# A nanobody against a Rhodanobacteraceae hydrolase

The target, a hydrolase from Rhodanobacteraceae (possibly a single domain of it): MLFRAIGLVGTPYRYGGNTPGGGFDCSGLVDYVYRTEAGVALPRTAQEIGALDAPRIRRDDLAPGDLVFFRGRGRRITHVGIYVGEGRFVHAPDTGGTVRLDELDGPYWRQHFLYGKRVLD

The starting nanobody, numbered sequentially along the chain: QVQLVESGGGLVQAGGSLRLSCVVSGSVSDTSIFGWYRQAPGKQRELVAAIIGKSLTYYVDSVKGRFTISKDNAKKTVYLQMNSLKPEDTADYFCNLLTAGRGGGNVWGQGTQVTVSS

Predicted starting complex, target first:
Amino acid sequence: MLFRAIGLVGTPYRYGGNTPGGGFDCSGLVDYVYRTEAGVALPRTAQEIGALDAPRIRRDDLAPGDLVFFRGRGRRITHVGIYVGEGRFVHAPDTGGTVRLDELDGPYWRQHFLYGKRVLD
Amino acid sequence: QVQLVESGGGLVQAGGSLRLSCVVSGSVSDTSIFGWYRQAPGKQRELVAAIIGKSLTYYVDSVKGRFTISKDNAKKTVYLQMNSLKPEDTADYFCNLLTAGRGGGNVWGQGTQVTVSS
């Protein structure tokens, strides 16, 4: 699971993308990793993934493999990433960027964190 | 600014062991991920092992139980202990630093060759 996510760092962001060759958006990266490593099909959007009937995980209870969800300016989910441990997550951030590692304690991510979700159990 | 220098490669018989070292120069944040990649002739470079933070480690399935990644922060060195080596482990091995954040990315060493004879 996490080995795949880490190995995809540097892959270009592509809106609607869900493959290494075609690039990834945030939910496309999560779907690809979960499908290829756990055989789990996830909904295509961050909002739909966040709405799955699975445990919500508080920030302090995150474990490697958990999904992390963030809001934009409003209150709804706009972004998802994969927690890789020790306060770090991998995600496809936005147009013009690449899949990258970020920190939950970073100013933006700390302020915009909503909850985690544990889909694999 | 950050440089990675690998050492410890060489020729070894199947079943043998080697320890690779990667000396890190420059400033490295505690949020960075270190990895070892390998590239066999005619193949793409593949991630072999990674260490996140103090002790969270990941390995490709083909090396689980045989290879161990570790680091010594005081010596600014990342290690790959390779035991029970097989001819298919023959490759150039590269140390990698993955830095977090918007300006982050991959930093690579020059590589060290490992050859495992049958």

All structures and binding effects described here were computed, not measured.

## The CDR loops and the target's strands

Trial 1 combined the nanobody mutations S32->A in CDR1 and A100->G in CDR3, and the predicted effect was negative. S32 had only grazed target R88, while A100 had rested against target L101. Glycine removes that small nonpolar contact and loosens the backbone, but the variant could not be placed reliably on the target, and neither mutation can be singled out. The starting design remained the template, the best design so far.

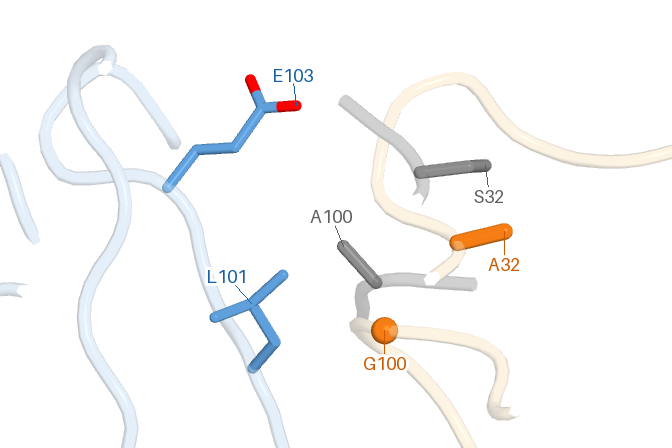
S32->A and A100->G near target L101 and E103, with old side chains in gray, new ones in orange and target residues in blue. Only one of the repeated predictions is pictured each time, with dashes for its possible hydrogen bonds; the description keeps to bonds found in a majority of the models.

Trial 2 paired T31->D in CDR1 with Y59->W in CDR2, and predicted binding was reduced. T31 had made a backbone hydrogen bond to target R88 and had both touched and hydrogen-bonded to target E103, whereas Y59 merely brushed target F3. Aspartate beside a glutamate was the natural suspect, though the paired change and an uncertain binding mode left this open.

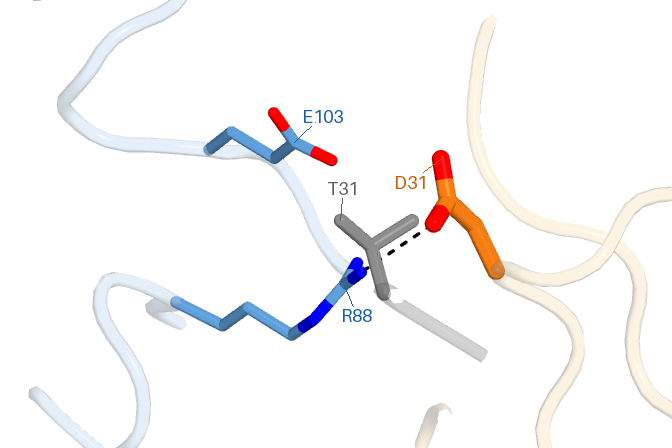
T31->D with target R88 and E103.

## Around the target's N-terminal helix

In trial 3, Y58->S in CDR2 was predicted to be neutral. The tyrosine had lain across L2, F3 and I6 of the target helix and hydrogen-bonded to the backbone of target V84. Serine kept only the F3 contact, and nearby binder L56 lost touch with target G85. Giving up so much at no apparent cost suggested that the ring contributed less than its contacts implied. The template kept its tyrosine.

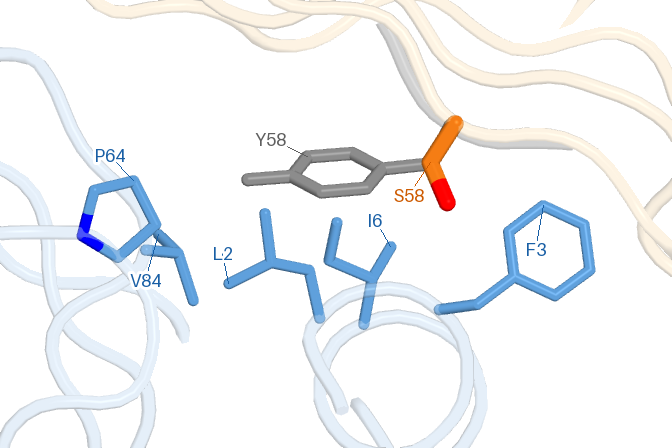
Y58->S with target L2, F3, I6, P64 and V84.

Trial 4 made the mutation L98->I in CDR3, which was predicted to improve binding. Leucine had contacted only target V9, but isoleucine reached target I6 and L101 as well. Elsewhere, binder I33 met target I6, the backbone of binder L56 hydrogen-bonded to target E86, and binder N106 hydrogen-bonded to the backbone of target V9. Moving the branch closer to the main chain apparently gave a better fit to this nonpolar patch between helix and strand. I98 became part of the template.

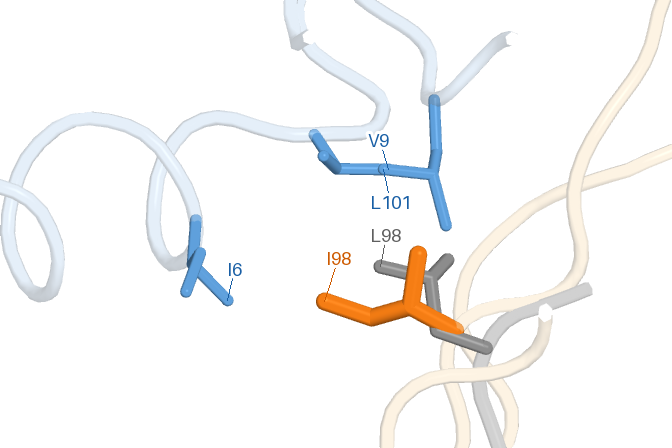
L98->I with target I6, V9 and L101.

Y58->W, in trial 5, was disfavored by the calculation. In the new template, Y58 sat against target L2, F3 and P64, and tryptophan retained only F3. The larger ring probably could not settle into the same space, so extra hydrophobic surface bought nothing.

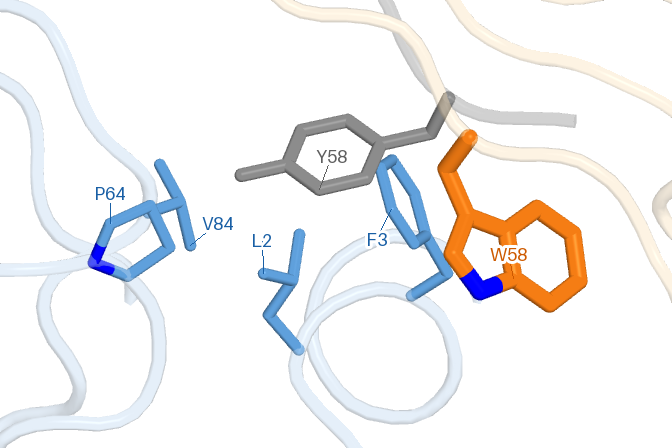
Y58->W with target L2, F3, P64 and V84.

## CDR1, CDR2 and the target's charged residues

Trial 6 introduced T31->R, and the predicted effect was negative. On paper, arginine could replace threonine's hydrogen bond to target E103 with a salt bridge, but it would also bring a bulky cationic group near target R88. The calculation found no dependable arrangement for the complex, so the cause remained uncertain.

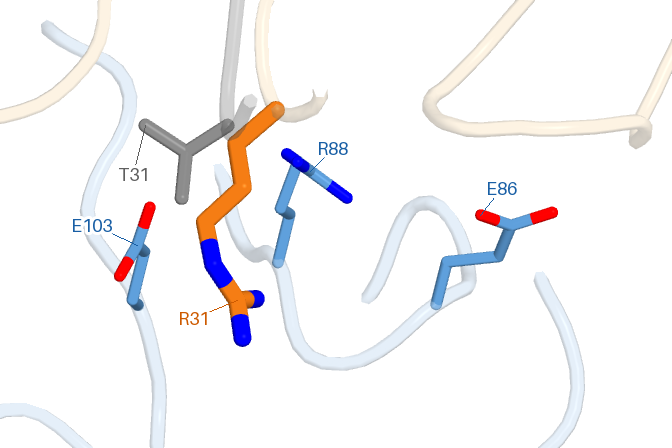
T31->R with target E86, R88 and E103.

In trial 7, T31->D on its own was predicted to be deleterious. Aspartate preserved the backbone hydrogen bond to target R88 and still touched target E103, but the hydrogen bond to E103 gave way to two negative charges at close range. Exchanging a hydroxyl donor for a repelling carboxylate plausibly explained the loss, and may have contributed in trial 2.

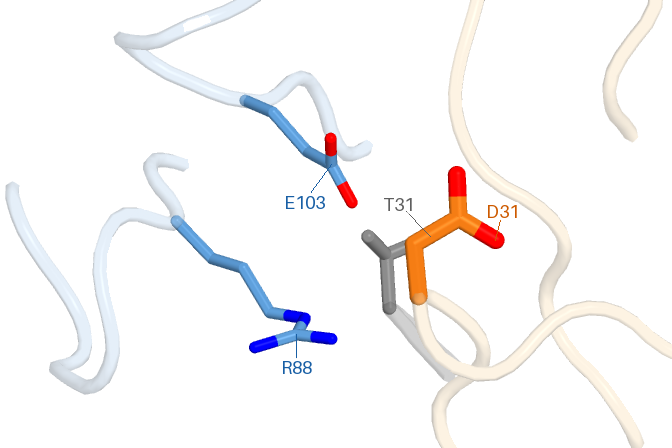
T31->D with target R88 and E103.

Trial 8 combined I33->R in CDR1 with L56->V in CDR2, and predicted binding was sharply reduced. I33 had nestled against target I6 and L101, while L56 had touched target G85 and E86 and made a backbone hydrogen bond to the latter. The variant had no well-defined position on the target. Forcing a charge into the nonpolar contact at position 33 seemed the harsher change, although this trial could not separate the two.

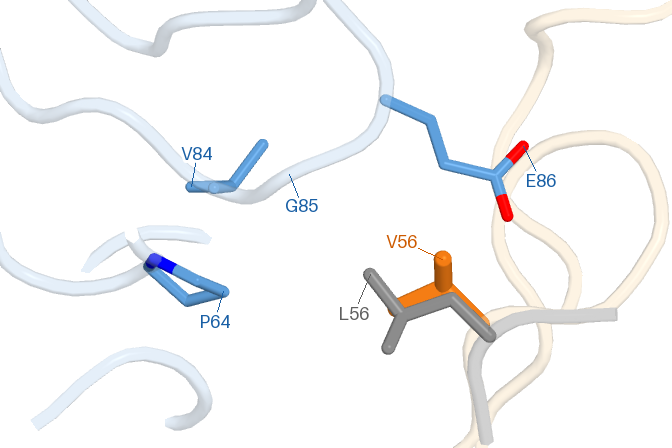
L56->V with target P64, V84, G85 and E86, the variant being superimposed on the earlier design's pose.

Trial 9 brought together G53->K in CDR2 and G105->E in CDR3, a pair predicted to impair binding. G53 had skimmed target E86 and R88; lysine pressed against both, putting its charge close to that of R88. Binder T31 gained contact with R88 and binder I52 with E86, but the backbone hydrogen bonds from binder K54 and L56 to E86 disappeared. E105 also lacked the faint contact that glycine had made with target V9. Repulsion and lost hydrogen bonds could account for the result, though the blame could not be divided between the mutations.

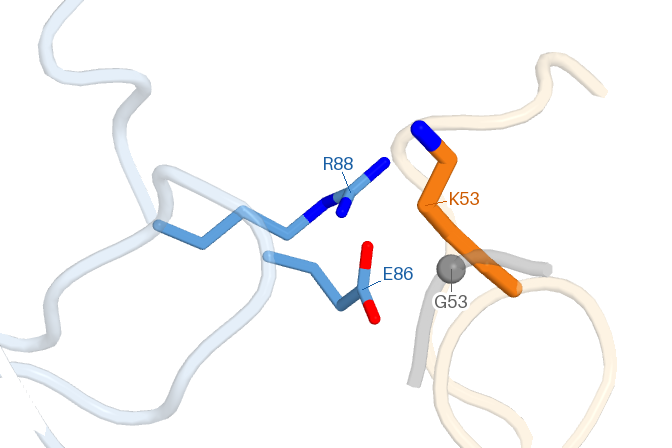
G53->K with target E86 and R88.

## CDR2 beside target F3

For trial 10, which joined Y58->L to G101->A in CDR3, the predicted effect was negative. Y58 had covered target L2, F3 and P64, and G101 had formed a main-chain hydrogen bond with the backbone of target L101. Leucine changes the shape offered to the helix and alanine restricts the loop, but without a trustworthy model of the complex, neither could be identified as the cause.

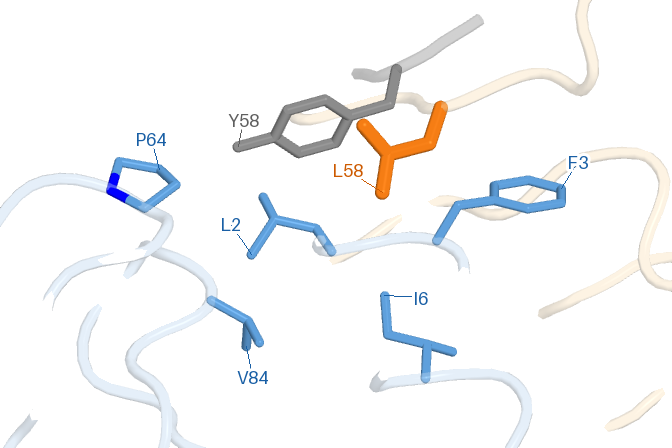
Y58->L with target L2, F3, I6, P64 and V84.

Trial 11 made Y58->G, which was strongly favored by the calculation. Glycine gave up the tyrosine's contacts with target L2 and P64 and only brushed F3. Around it, the interface shifted: binder A50 came against target F3, and binder T31 and I33 against target R88. Binder D30 lost its backbone hydrogen bond to R88, and binder L56 lost its G85 contact and its backbone hydrogen bond to E86 on the target.

Removing the side chain may have let the nanobody seat differently against the helix, or allowed a backbone shape peculiar to glycine. Smallness alone seemed insufficient, since serine had brought no gain in the starting design. G58 was carried forward.

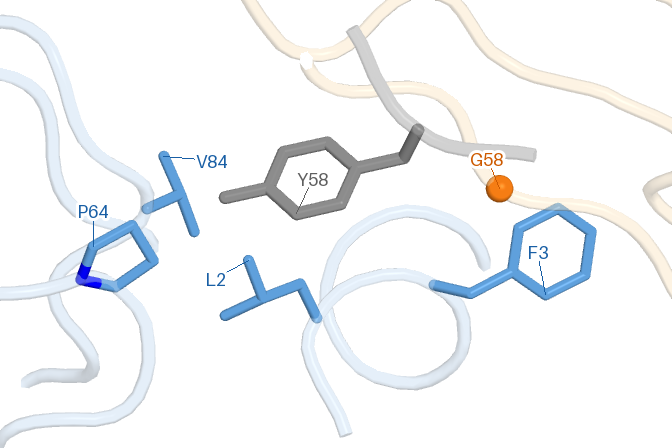
Y58->G with target L2, F3, P64 and V84.

With Y59->L in trial 12, predicted binding was essentially unchanged. Both residues made only glancing contact with target F3, so the aromatic ring appeared to do little at this peripheral position. Y59 stayed in the template.

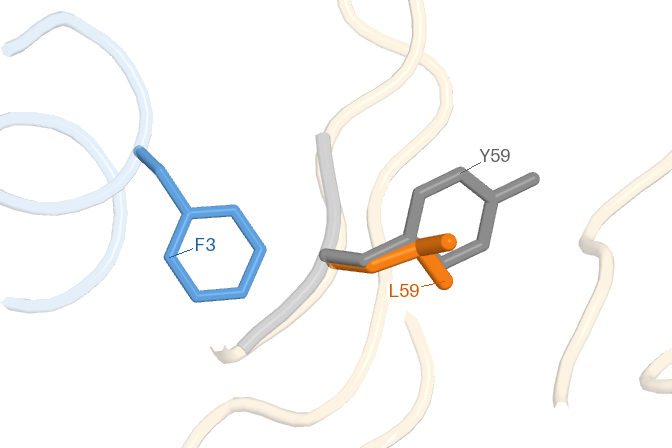
Y59->L with target F3.

Trial 13 tested G58->S, and it was predicted to impair binding. Serine made fuller contact with target F3 than glycine had, but binder A50 lost its own contact there. At target R88, binder D30 regained its backbone hydrogen bond, while binder I52 lost one and binder I33 drew away. Even a small side chain seemed enough to undo part of the seating that glycine allowed.

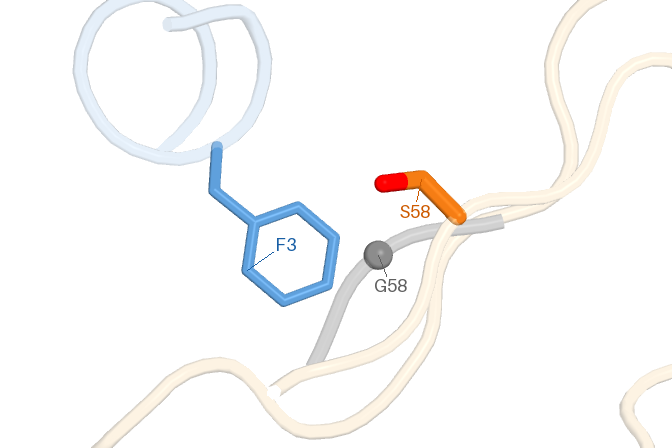
G58->S with target F3.

## Along target L101 to E103

Trial 14 applied T31->D to the G58 template, and the predicted effect was strongly negative. Aspartate still touched target R88 and E103 and kept the backbone hydrogen bond to R88, but once more a close pair of like charges replaced the hydrogen bond to E103. The disturbance spread, as binder I33 and I52 lost their interactions with R88 and binder A50 left target F3. The nearby arginine evidently did not compensate for placing an acid against the glutamate.

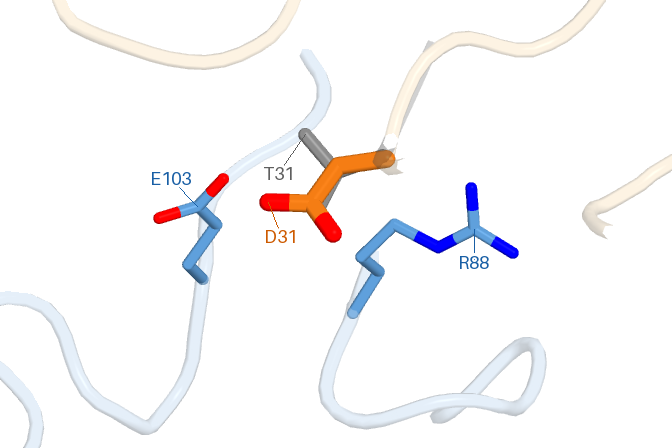
T31->D with target R88 and E103.

In trial 15, T31->D together with G101->P was predicted to be highly deleterious. The backbone of G101 had been hydrogen-bonded to target R100, L101 and D102, and proline, being rigid and lacking an amide hydrogen, could disrupt such pairing. No reliable complex emerged, however, and because aspartate alone had already carried a large predicted penalty, proline's share was unknown.

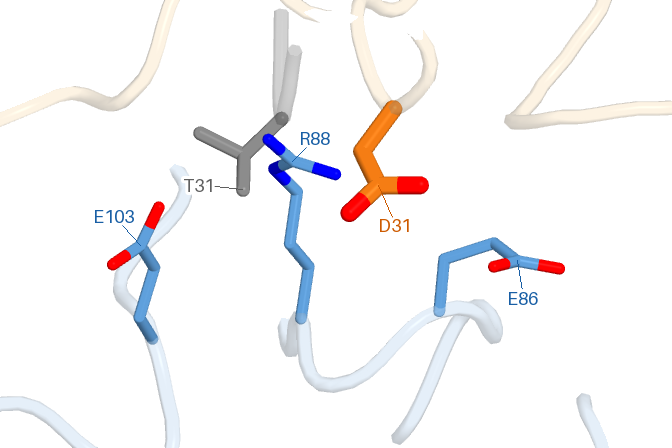
T31->D with target E86, R88 and E103.

G101->R, in trial 16, was predicted to be neutral. Arginine held no persistent contact with the target, so glycine's backbone hydrogen bonds were gone, as was the bond from binder N106 to the backbone of target V9. The contacts did not explain why this cost so little, but glycine was apparently not essential here. The template was unaltered.

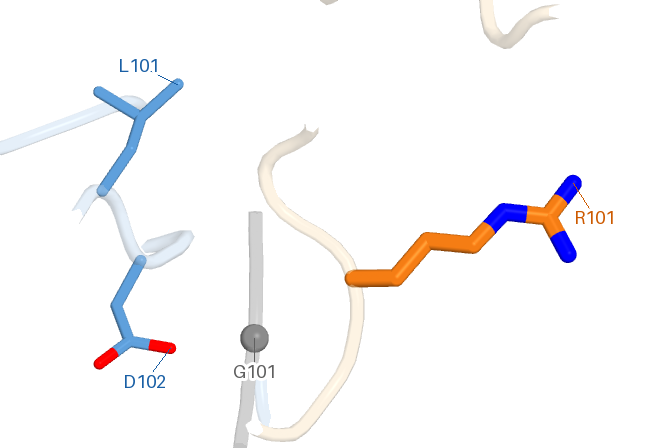
G101->R with target L101 and D102.

## Around target P64 and E86

Trial 17 tested L56->V alone and left predicted binding about the same. Leucine had leaned on target P64 in this template; the shorter valine only grazed target L2, which binder I52 now contacted as well. That tolerance pointed further toward I33->R as the problem in trial 8, although the template had changed in between. L56 was retained.

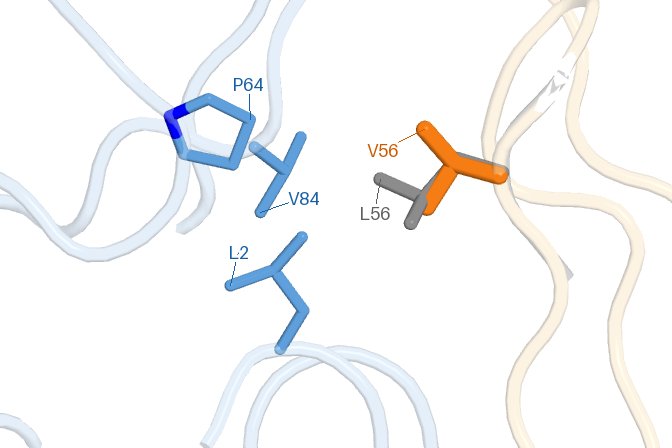
L56->V with target L2, P64 and V84.

In trial 18, G53->I was neither favored nor disfavored by the calculation. Where glycine had skimmed target E86 and R88, isoleucine lay against target G85 and E86, and binder I52 gained contact with target L2. There was evidently room for an uncharged side chain, but covering this fairly polar loop seemed to offer little reward, and the mutation was not kept.

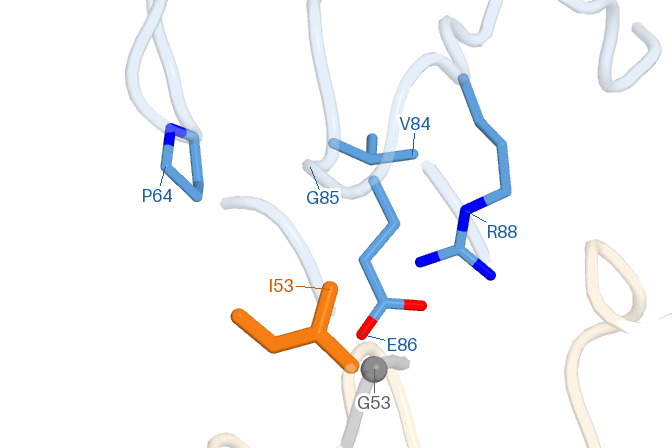
G53->I with target P64, V84, G85, E86 and R88.

Trial 19 combined T31->K and F34->M, both in CDR1, and predicted binding was improved. Lysine kept the contacts with target R88 and E103 and the backbone hydrogen bond to R88, while exchanging threonine's hydrogen bond to E103 for one to the backbone of target E86. Its slender, flexible chain may have reached a carbonyl that threonine could not; positive charge alone was an unlikely explanation, given arginine's result in trial 6. Neither phenylalanine nor methionine at position 34 made lasting contact with the target, but an indirect effect on the nanobody's structure remained possible, so the credit belonged to the pair. Both were carried forward.

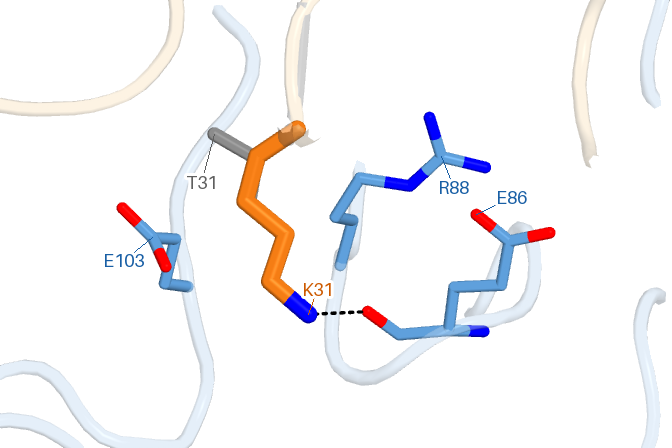
T31->K with target E86, R88 and E103.

## What this target wants from a binder

The best design overall carried T31->K, F34->M, Y58->G and L98->I. Its predicted binding was greatly improved over the starting nanobody, and its interface was modelled with confidence.

Its sequence: QVQLVESGGGLVQAGGSLRLSCVVSGSVSDKSIMGWYRQAPGKQRELVAAIIGKSLTGYVDSVKGRFTISKDNAKKTVYLQMNSLKPEDTADYFCNLITAGRGGGNVWGQGTQVTVSS

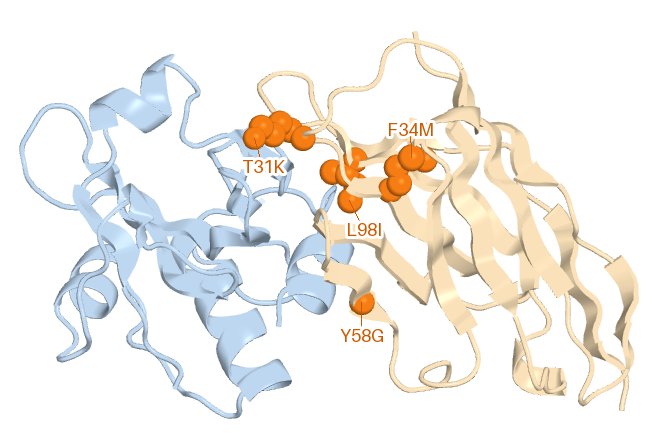
The whole final complex, with the target in pale blue, the binder in pale orange and side chains that differ from the start as orange spheres.

The predictions favored a compact nonpolar surface facing target L2, F3, I6, V9 and L101. Binder L47, A50 and V60 surrounded F3, I52 met L2 and I6, and I33, I98 and A100 converged on L101. Isoleucine was preferred to leucine at binder position 98, and the largest predicted gain came from having no side chain at position 58.

The polar contacts relied heavily on backbone atoms. Binder K31 and I52 hydrogen-bonded to target R88, K31 and K54 to target E86, G101 to target L101, and N106 to target V9. Position 31 was best served by a hydrogen-bond donor that fitted, either threonine or, alongside M34, lysine. Positions 53, 56, 59 and 101 each tolerated a substitution without predicted gain.

Above all, the calculations argued against aspartate at binder position 31, beside target E103. They also disfavored arginine there and a side chain in place of G58. More tentatively, since the evidence came from paired mutations, they cautioned against a charge at position 33 and against lysine at position 53, next to target R88.